User: The target is an HTH cro/C1-type domain-containing protein from Eubacteriales.

Target sequence: MVQRYHKIQMQRLYEAHPELQYLPAAVHRIARKREMPITSIIAASGLSSSGFYAAMRNCEDFRRLPNLGTFFSLSDALGVSPEKLLSEMRVLAAEDSGQNKAIN

Starting nanobody, numbered sequentially like the target: QVQLQESGGGLVQPGGSLRLSCAASGSTYDINEMGWYRQAPGKQRELVAAIMEGGYTDYADSVKGRFTISRDNAKNTVYLQMNSLKPEDTAVYYCTAIIYVTVRRYWGQGTQVTVSS

Predicted complex (target, then binder):
């Protein structure tokens, strides 16, 4: 019963805020633009490799969000403000929606 | 652009094994994730297993200990070794690949796995 309420709440959150699923894409796109290897981002973030990839995977199946500490650690590692990281997630959500407006 | 070609599905008895393969072609970018989802009739598509380019693996609870995902990055190919198969594993299995920098997820056409006496 508790797991069902958590899953329903997570689905509603991602539906209301579709940008949340684009954290992996935002991290990778910013890293590529700044010519930073992902291994460097992981090291700079202070996350374990498994912690980093778990955060990426959780977004793909809408299982849970990274906590604010993780979010800030990623922005710090990328050398961008949290506002810039969030803005990139929103840009990517808009771009993806425009490309996949009739998703089957 | 990216094409996914699945193989290895079929009919097997309970307790049996199958090995699925999926080769990706046509990608000019690193493929950040490859994996398998499945869908049984009347059910939602669900994760089976995923593997990230760094080797991190993620399994559905229902398949942990029975299924093993692996990846050959040089061939852009993902494998799913399915052991101790149960009738509940009967589904169409879809290969998937994600390229984060282009915000693209690709799906194969699916391969049928049927576990029946």
């Amino acid at each position: 019963m508790v797991q069902r309420y958590h899953k329903i709440q997570m689905q509603r959150l991602y539906e209301a805020h579709p940008e949340l699923q684009y954290l992996p894409a935002a991290v990778h796109r910013i890293a590529r633009k700044r010519e930073m290897p992902i291994t460097s981002i992981i090291a700079a973030s202070g996350l374990s490799s498994s912690g980093f990839y778990a955060a990426m995977r959780n977004c793909e199946d809408f299982r849970r969000l990274p906590n604010l500490g993780t979010f800030f650690s990623l922005s710090d590692a990328l050398g961008v403000s949290p506002e810039k990281l969030l803005s990139e997630m929103r840009v990517l959500a808009a771009e993806d929606s425009g490309q996949n407006k009739a998703i089957n | 652009q990216v094409q996914l070609q699945e193989s290895g599905g079929g009919l097997v008895q309970p307790g049996g094994s199958l090995r699925l393969s999926c080769a990706a072609s046509g990608s000019t970018y690193d493929i950040n994730e490859m994996g398998w989802y499945r869908q049984a009739p009347g059910k939602q598509r669900e994760l089976v297993a995923a593997i990230m380019e760094g080797g991190y693996t993620d399994y559905a609870d229902s398949v942990k200990g029975r299924f093993t995902i692996s990846r050959d990055n040089a061939k852009n190919t993902v494998y799913l070794q399915m052991n101790s198969l149960k009738p509940e594993d009967t589904a169409v299995y879809y290969c998937t690949a994600i390229i984060y920098v282009t915000v693209r997820r690709y799906w194969g056409q699916g391969t049928q796995v049927t576990v029946s006496s």

All structures and binding outcomes here are computed, not measured.

The first candidate carries N32K and E33I in CDR1. The binder's Asn32 grazes target His28, and its Glu33 forms a salt bridge with target Arg57. Do these edits impair binding?

Advisor: Yes, predicted binding is badly impaired, and no reliable pose emerges. Isoleucine cannot pair with Arg57's charge, a plausible cause, though Lys32 may share the blame.

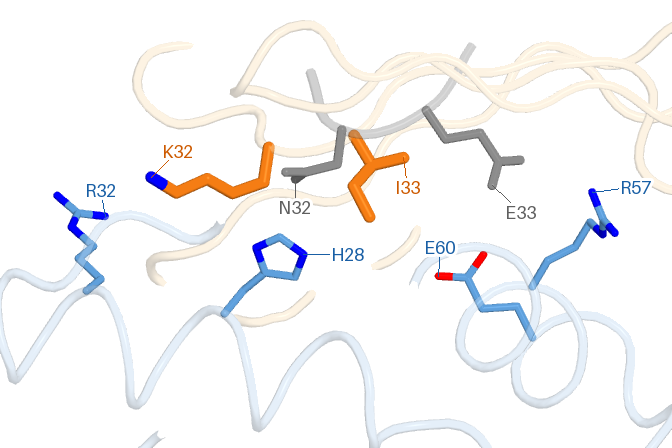
E33I and N32K near target His28, Arg32, Arg57 and Glu60, with old side chains gray, new ones orange and target residues blue. Here and below, any dashes link polar atoms that lie close in one sampled model; only those that persist from model to model count as bonds in the text.

User: Next are M52L and G54W in CDR2. Met52 rests against target Tyr53 and Arg57, while Gly54 just brushes that tyrosine. Beneficial, detrimental or neutral?

Advisor: Detrimental, as modelled. Leu52 keeps only Tyr53, and Trp54 meets target Ile38, Ile42, Ser49 and Phe52. The binder shifts and its Glu33 no longer packs against Arg57, so accommodating the large ring may cost more than it adds.

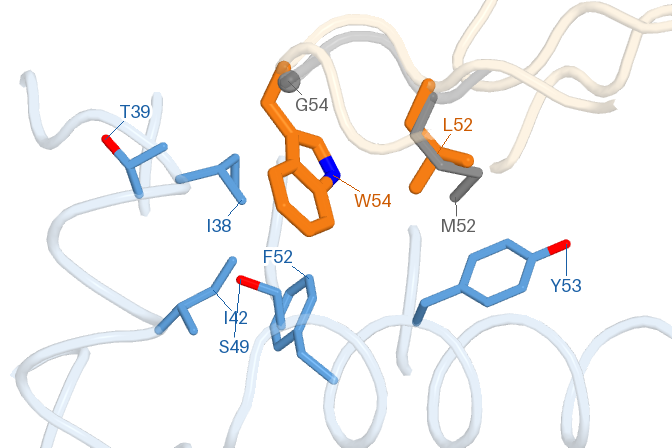
G54W and M52L near target Ile38, Ile42, Phe52 and Tyr53, with the old binder laid onto the new pose.

User: In CDR3, Ile98 lies against target Glu60 and Thr102 skims target Arg29. Would I98K with T102S improve, impair or maintain binding?

Advisor: It likely impairs binding. Lys98 gains a salt bridge to Glu60, and Ser102 grazes target Asp96. However, binder Glu33 loses its packing on target Arg57, and framework Tyr37 its hydrogen bond to target Asp61. Those losses may outweigh the new charge pair.

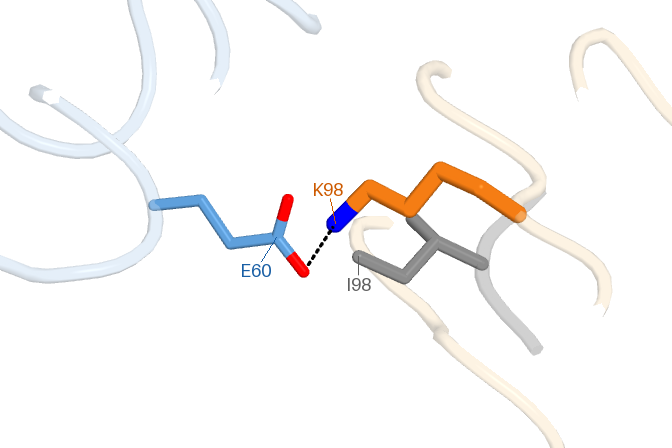
I98K beside target Glu60.

User: Do A50W and D58Y in CDR2 impair binding? Both original residues touch target Arg57, and Asp58 forms salt bridges with it and target Arg63.

Advisor: Yes, binding is predicted to weaken. Trp50 reaches target Cys59 and Phe62, while Tyr58 touches Phe62 and hydrogen-bonds to Arg57. The pose moves, and binder Glu33 also loses its bridge to Arg57. Aromatic packing seems a poor exchange for these charge pairs.

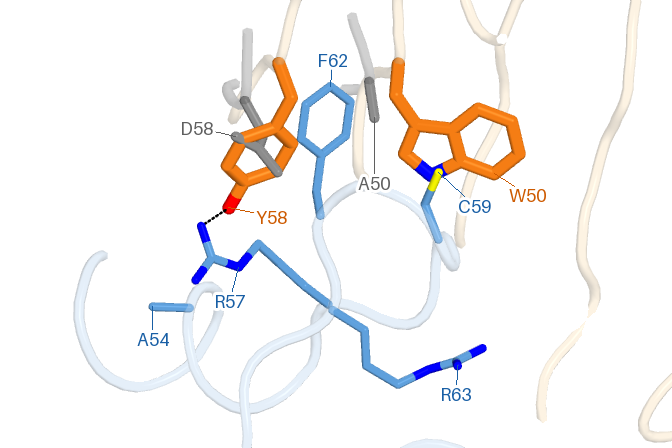
A50W and D58Y near target Arg57, Cys59, Phe62 and Arg63.

User: Which label fits N32S with R105L? Asn32 lightly touches target His28, and CDR3's Arg105 pairs with target Glu60 while sitting near target Arg57.

Advisor: Strongly detrimental in the prediction, with no trustworthy pose. Losing the Glu60 salt bridge may outweigh any relief from repulsion by Arg57, but the two edits cannot be separated.

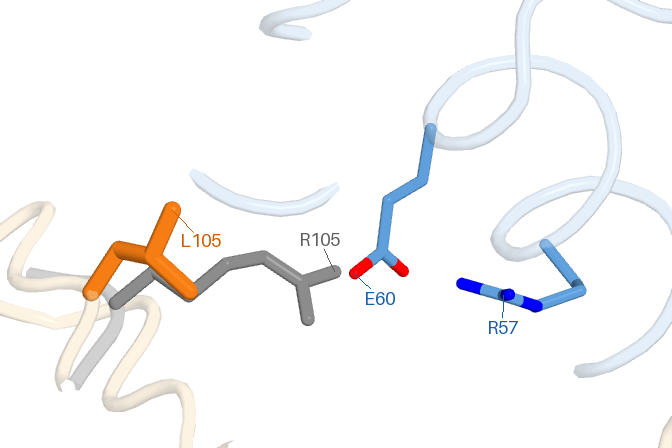
R105L near target Arg57 and Glu60.

User: What is your estimate for N32H with G54P? Asn32 and Gly54 make only glancing contact, with target His28 and Tyr53 respectively.

Advisor: They likely impair binding severely, and the binder finds no dependable placement. Proline may distort a turn that needs glycine's flexibility. Every candidate replacing Asn32 has also lost its pose, though always alongside another edit.

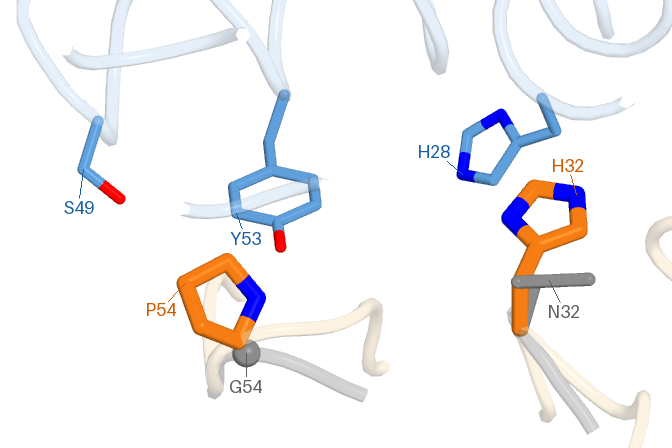
G54P and N32H near target His28, Ser49 and Tyr53, with the variant laid onto the earlier design's pose.

User: Do A50V and T102P impair binding? Ala50 touches target Arg57, and Thr102 is barely in reach of target Arg29.

Advisor: No, predicted binding improves, and this becomes the working design. Val50 still meets Arg57, perhaps more snugly, while Pro102 has no steady partner. Binder Val101 now packs against Arg29 and Arg105 pairs with target Asp96, although binder Asp58 loses its bridge to Arg57. Either edit could be responsible.

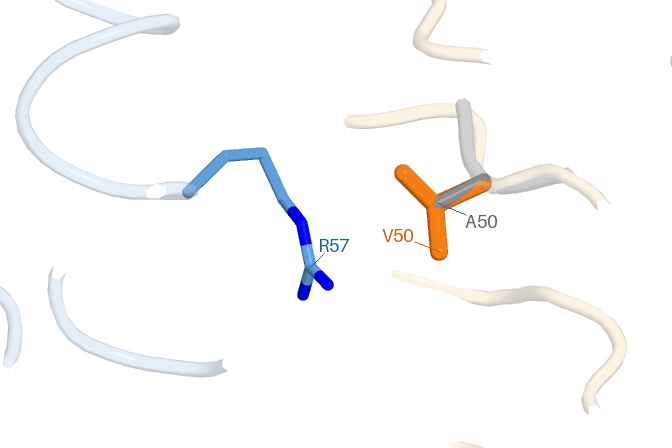
A50V beside target Arg57.

User: How would you label V103N in CDR3, where the valine leans on target Asp96?

Advisor: Neutral by prediction, so the working design keeps valine. Asn103 touches target Ala25 instead. Binder Asp58 regains its bridge to target Arg57 while binder Arg105 loses its own to Asp96, and these changes may cancel.

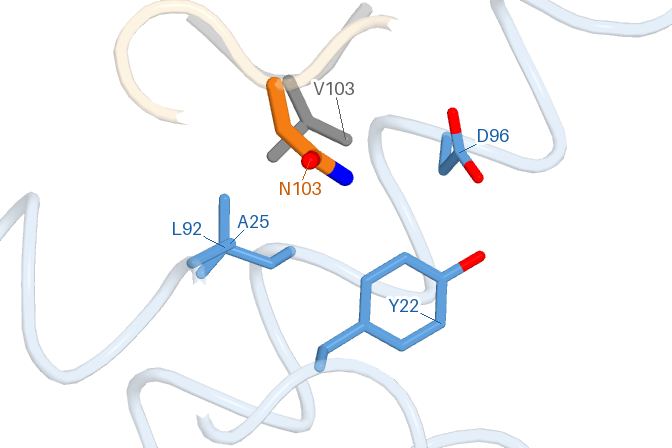
V103N among target Tyr22, Ala25, Leu92 and Asp96.

User: Estimate the effect of I98R with P102T. Ile98 contacts target Glu60, and Pro102 has no consistent target contact.

Advisor: They likely improve binding, and both enter the working design. Arg98 adds a salt bridge to Glu60, the restored Thr102 makes a backbone hydrogen bond with target Gln99, and binder Asp58 bridges to target Arg57 again. Lysine at 98 also reached Glu60 in a weaker candidate, so charge alone is not the explanation; arginine's shape or the accompanying residues may matter.

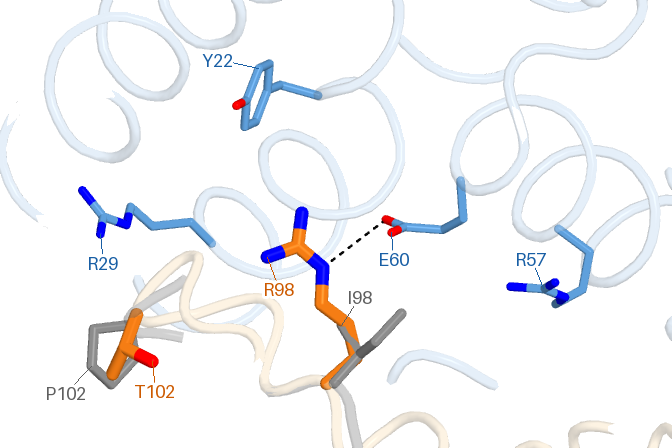
I98R and P102T near target Tyr22, Arg29, Arg57 and Glu60.

User: Do V101N and R104S in CDR3 impair binding? Val101 sits against target His28 and Arg32, with a backbone hydrogen bond to target Arg29. Arg104 hydrogen-bonds to target Gln99.

Advisor: Yes, modelled binding falls sharply, leaving no credible pose. Polar asparagine may be unable to replace valine's nonpolar packing against that helix, although the Gln99 bond could also matter.

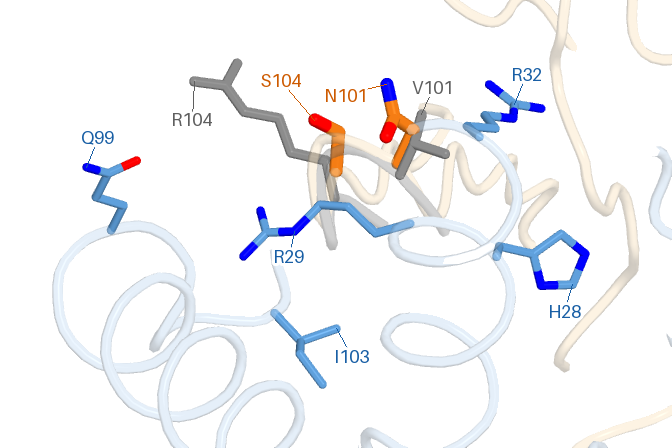
V101N and R104S near target His28, Arg29, Arg32 and Gln99.

User: Val103 now lies against target Leu92 and Asp96. Is V103E beneficial, detrimental or neutral?

Advisor: Detrimental, according to the prediction. Glu103 leaves both partners and touches target Tyr22. A negative charge probably sits poorly near the target's acidic Glu95 and Asp96.

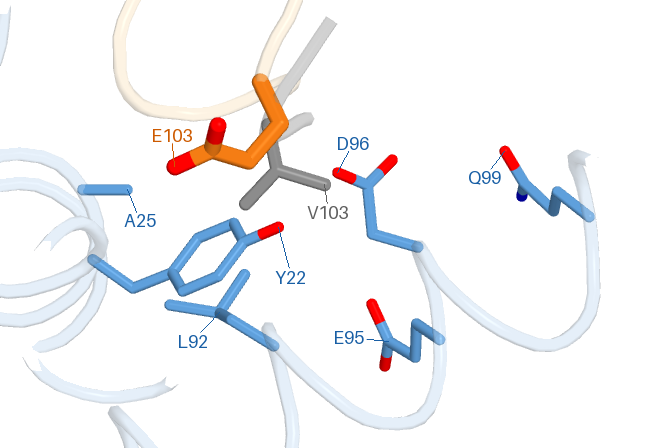
V103E near target Tyr22, Leu92, Glu95 and Asp96.

User: Would M52F improve, impair or maintain binding? Met52 packs against target Tyr53 and Arg57.

Advisor: It likely impairs binding greatly. Phe52 keeps both partners, but Arg57 loses its salt bridge with binder Glu33 and its hydrogen bond with binder Tyr37. The rigid ring may disturb an arrangement that flexible methionine accommodates.

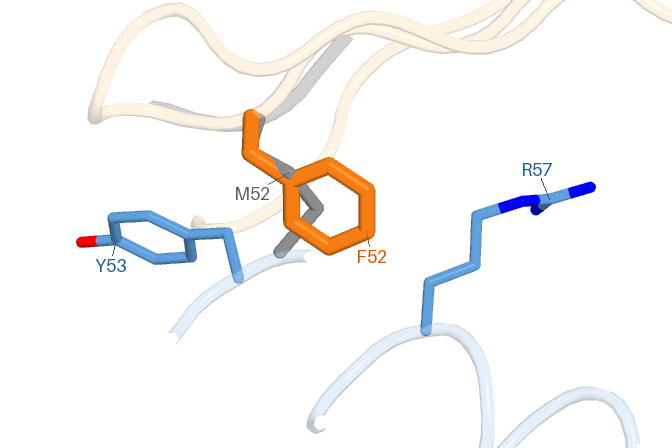
M52F beside target Tyr53 and Arg57.

User: Does V103N impair binding in the current working design, where Val103 contacts target Leu92 and Asp96?

Advisor: No, it is predicted to improve binding and is carried forward. Asn103 nestles among target Tyr22, Ala25 and Leu92, and binder Asp30 gains a salt bridge to target Arg32. The same edit was neutral before Arg98 and Thr102 were in place, so its fit seems to depend on the rest of the loop.

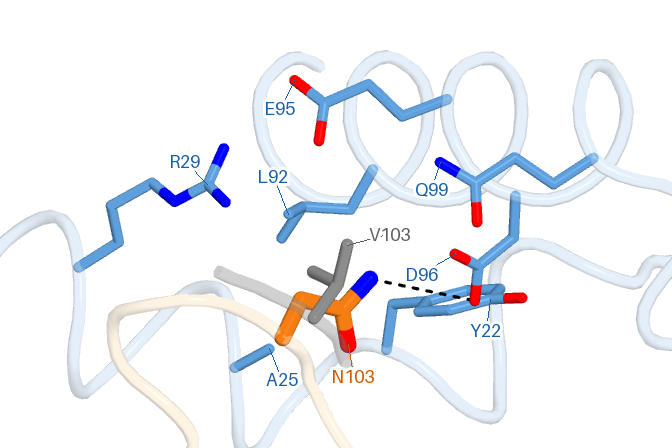
V103N among target Tyr22, Ala25, Leu92 and Asp96.

User: Choose a label for R98S with T102I. Arg98 forms a salt bridge with target Glu60, and Thr102 brushes target Arg29.

Advisor: Strongly detrimental, as computed. Ser98 hardly reaches Glu60, and Ile102 finds no lasting contact. Binder Asp30 and Asp58 also lose their bridges to target Arg32 and Arg57, respectively. Serine is probably too short to anchor the loop, though Ile102 may contribute.

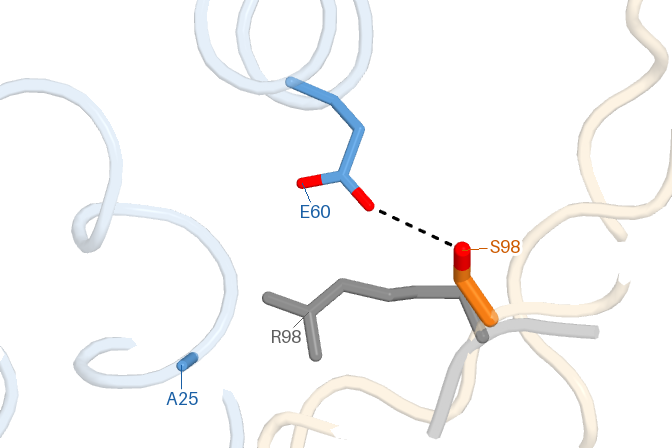
R98S near target Ala25 and Glu60.

User: What do you expect from Y100L with N103I in CDR3? Tyr100 touches target Pro24, Ala25, His28 and Glu60, while Asn103 touches target Tyr22, Ala25 and Leu92.

Advisor: They likely impair binding substantially. Leu100 loses Glu60, and Ile103 moves toward target Glu95 and Asp96 while keeping Leu92. Binder Tyr37 also loses its hydrogen bonds to target Arg57 and Asp61. The loop may need tyrosine's span, asparagine's placement, or both.

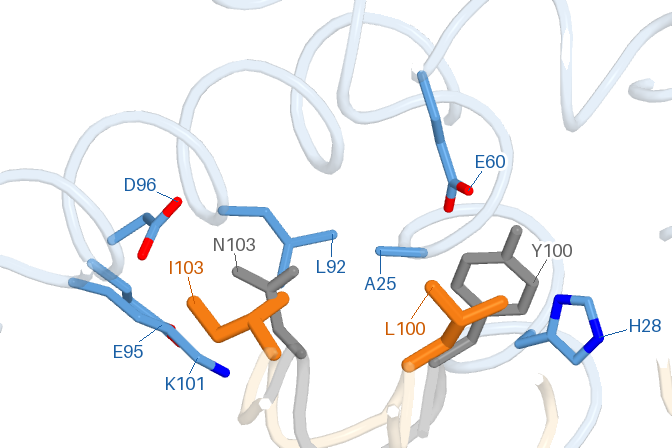
Y100L and N103I near target Ala25, His28, Glu60, Leu92, Glu95 and Asp96.

User: Asp58 pairs with target Arg57 and Arg63 but lies close to the like-charged target Asp61. Does D58I impair binding?

Advisor: Yes, the predicted loss is large. Ile58 still touches Arg57, but both salt bridges disappear, as does binder Tyr37's hydrogen bond to Asp61. Attraction to two arginines evidently outweighs the nearby repulsion.

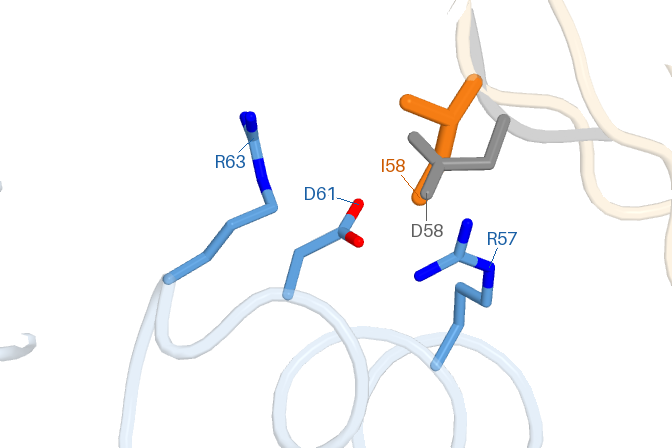
D58I near target Arg57, Asp61 and Arg63.

User: Which label suits D30W with Y100W? CDR1's Asp30 pairs with target Arg32, and Tyr100 spans target Pro24, Ala25, His28 and Glu60.

Advisor: Markedly detrimental in the model. Trp100 adds target Tyr53 and Met56 and a hydrogen bond to Glu60, but binder Arg98 stops packing against Glu60. Trp30 gives up the salt bridge and finds no stable partner. Crowding at 100 or the lost charge at 30 could explain the drop.

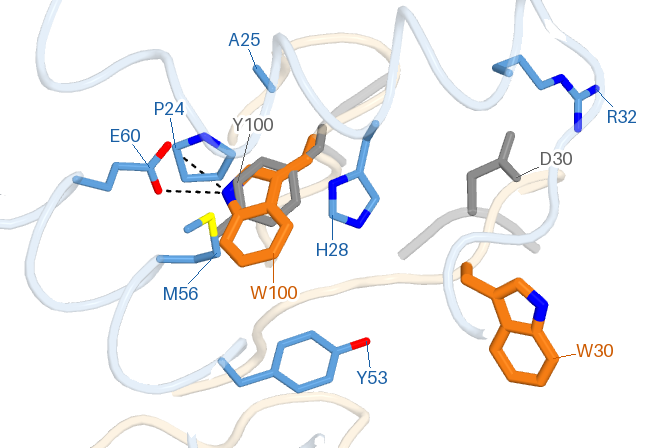
D30W and Y100W near target His28, Arg32, Tyr53, Met56 and Glu60.

User: Arg104 now makes no steady target contact. Would R104L improve, impair or maintain binding?

Advisor: It likely maintains binding. Leu104 has no regular partner either, so this side chain seems to contribute little here. The working design keeps arginine.

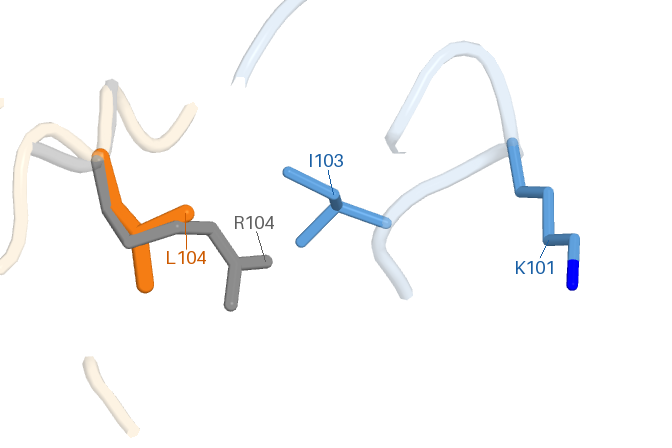
R104L near target Lys101 and Ile103.

User: Which design is best overall, and what does this target want?

Advisor: The best carries A50V, I98R and V103N. It has a confidently modelled interface and is predicted to bind far better than the start.

Final sequence: QVQLQESGGGLVQPGGSLRLSCAASGSTYDINEMGWYRQAPGKQRELVAVIMEGGYTDYADSVKGRFTISRDNAKNTVYLQMNSLKPEDTAVYYCTARIYVTNRRYWGQGTQVTVSS

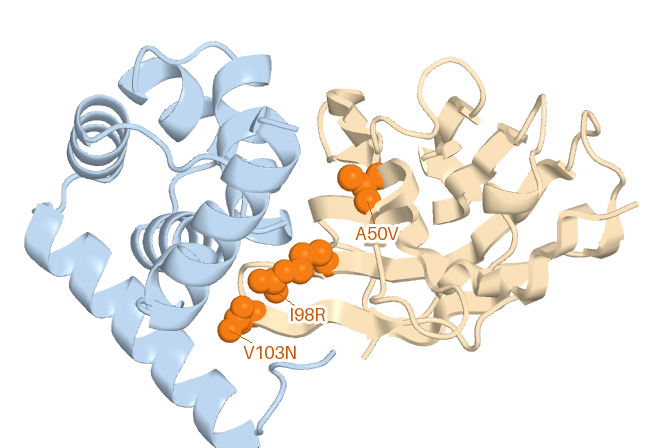
The final complex, with the target pale blue, the binder pale orange and side chains that differ from the start as orange spheres.

The predictions favor a binder built around target Arg57. Acidic Glu33 and Asp58 pair with it, Asp58 also reaches target Arg63, and Tyr37 supplies hydrogen bonds. Compact Val50, flexible Met52 and aromatic Tyr56 pack around it. Nearby, target Glu60 is met by binder Arg98 and Arg105.

Along the target helix from Pro24 to Arg32, the favored binder residues are aromatic Tyr100, small nonpolar Val101 and acidic Asp30. Uncharged Asn103 suits the space beside target Tyr22, Ala25 and Leu92 in the final loop, while position 104 tolerates leucine.

The clearest things to avoid in the binder are isoleucine in place of Asp58, phenylalanine at 52 and glutamate at 103. Paired edits also argue, less directly, against replacing Asn32, Gly54 or Tyr100, or putting a large ring at 50. Added contacts tend not to pay when they disrupt the charge pairs already there.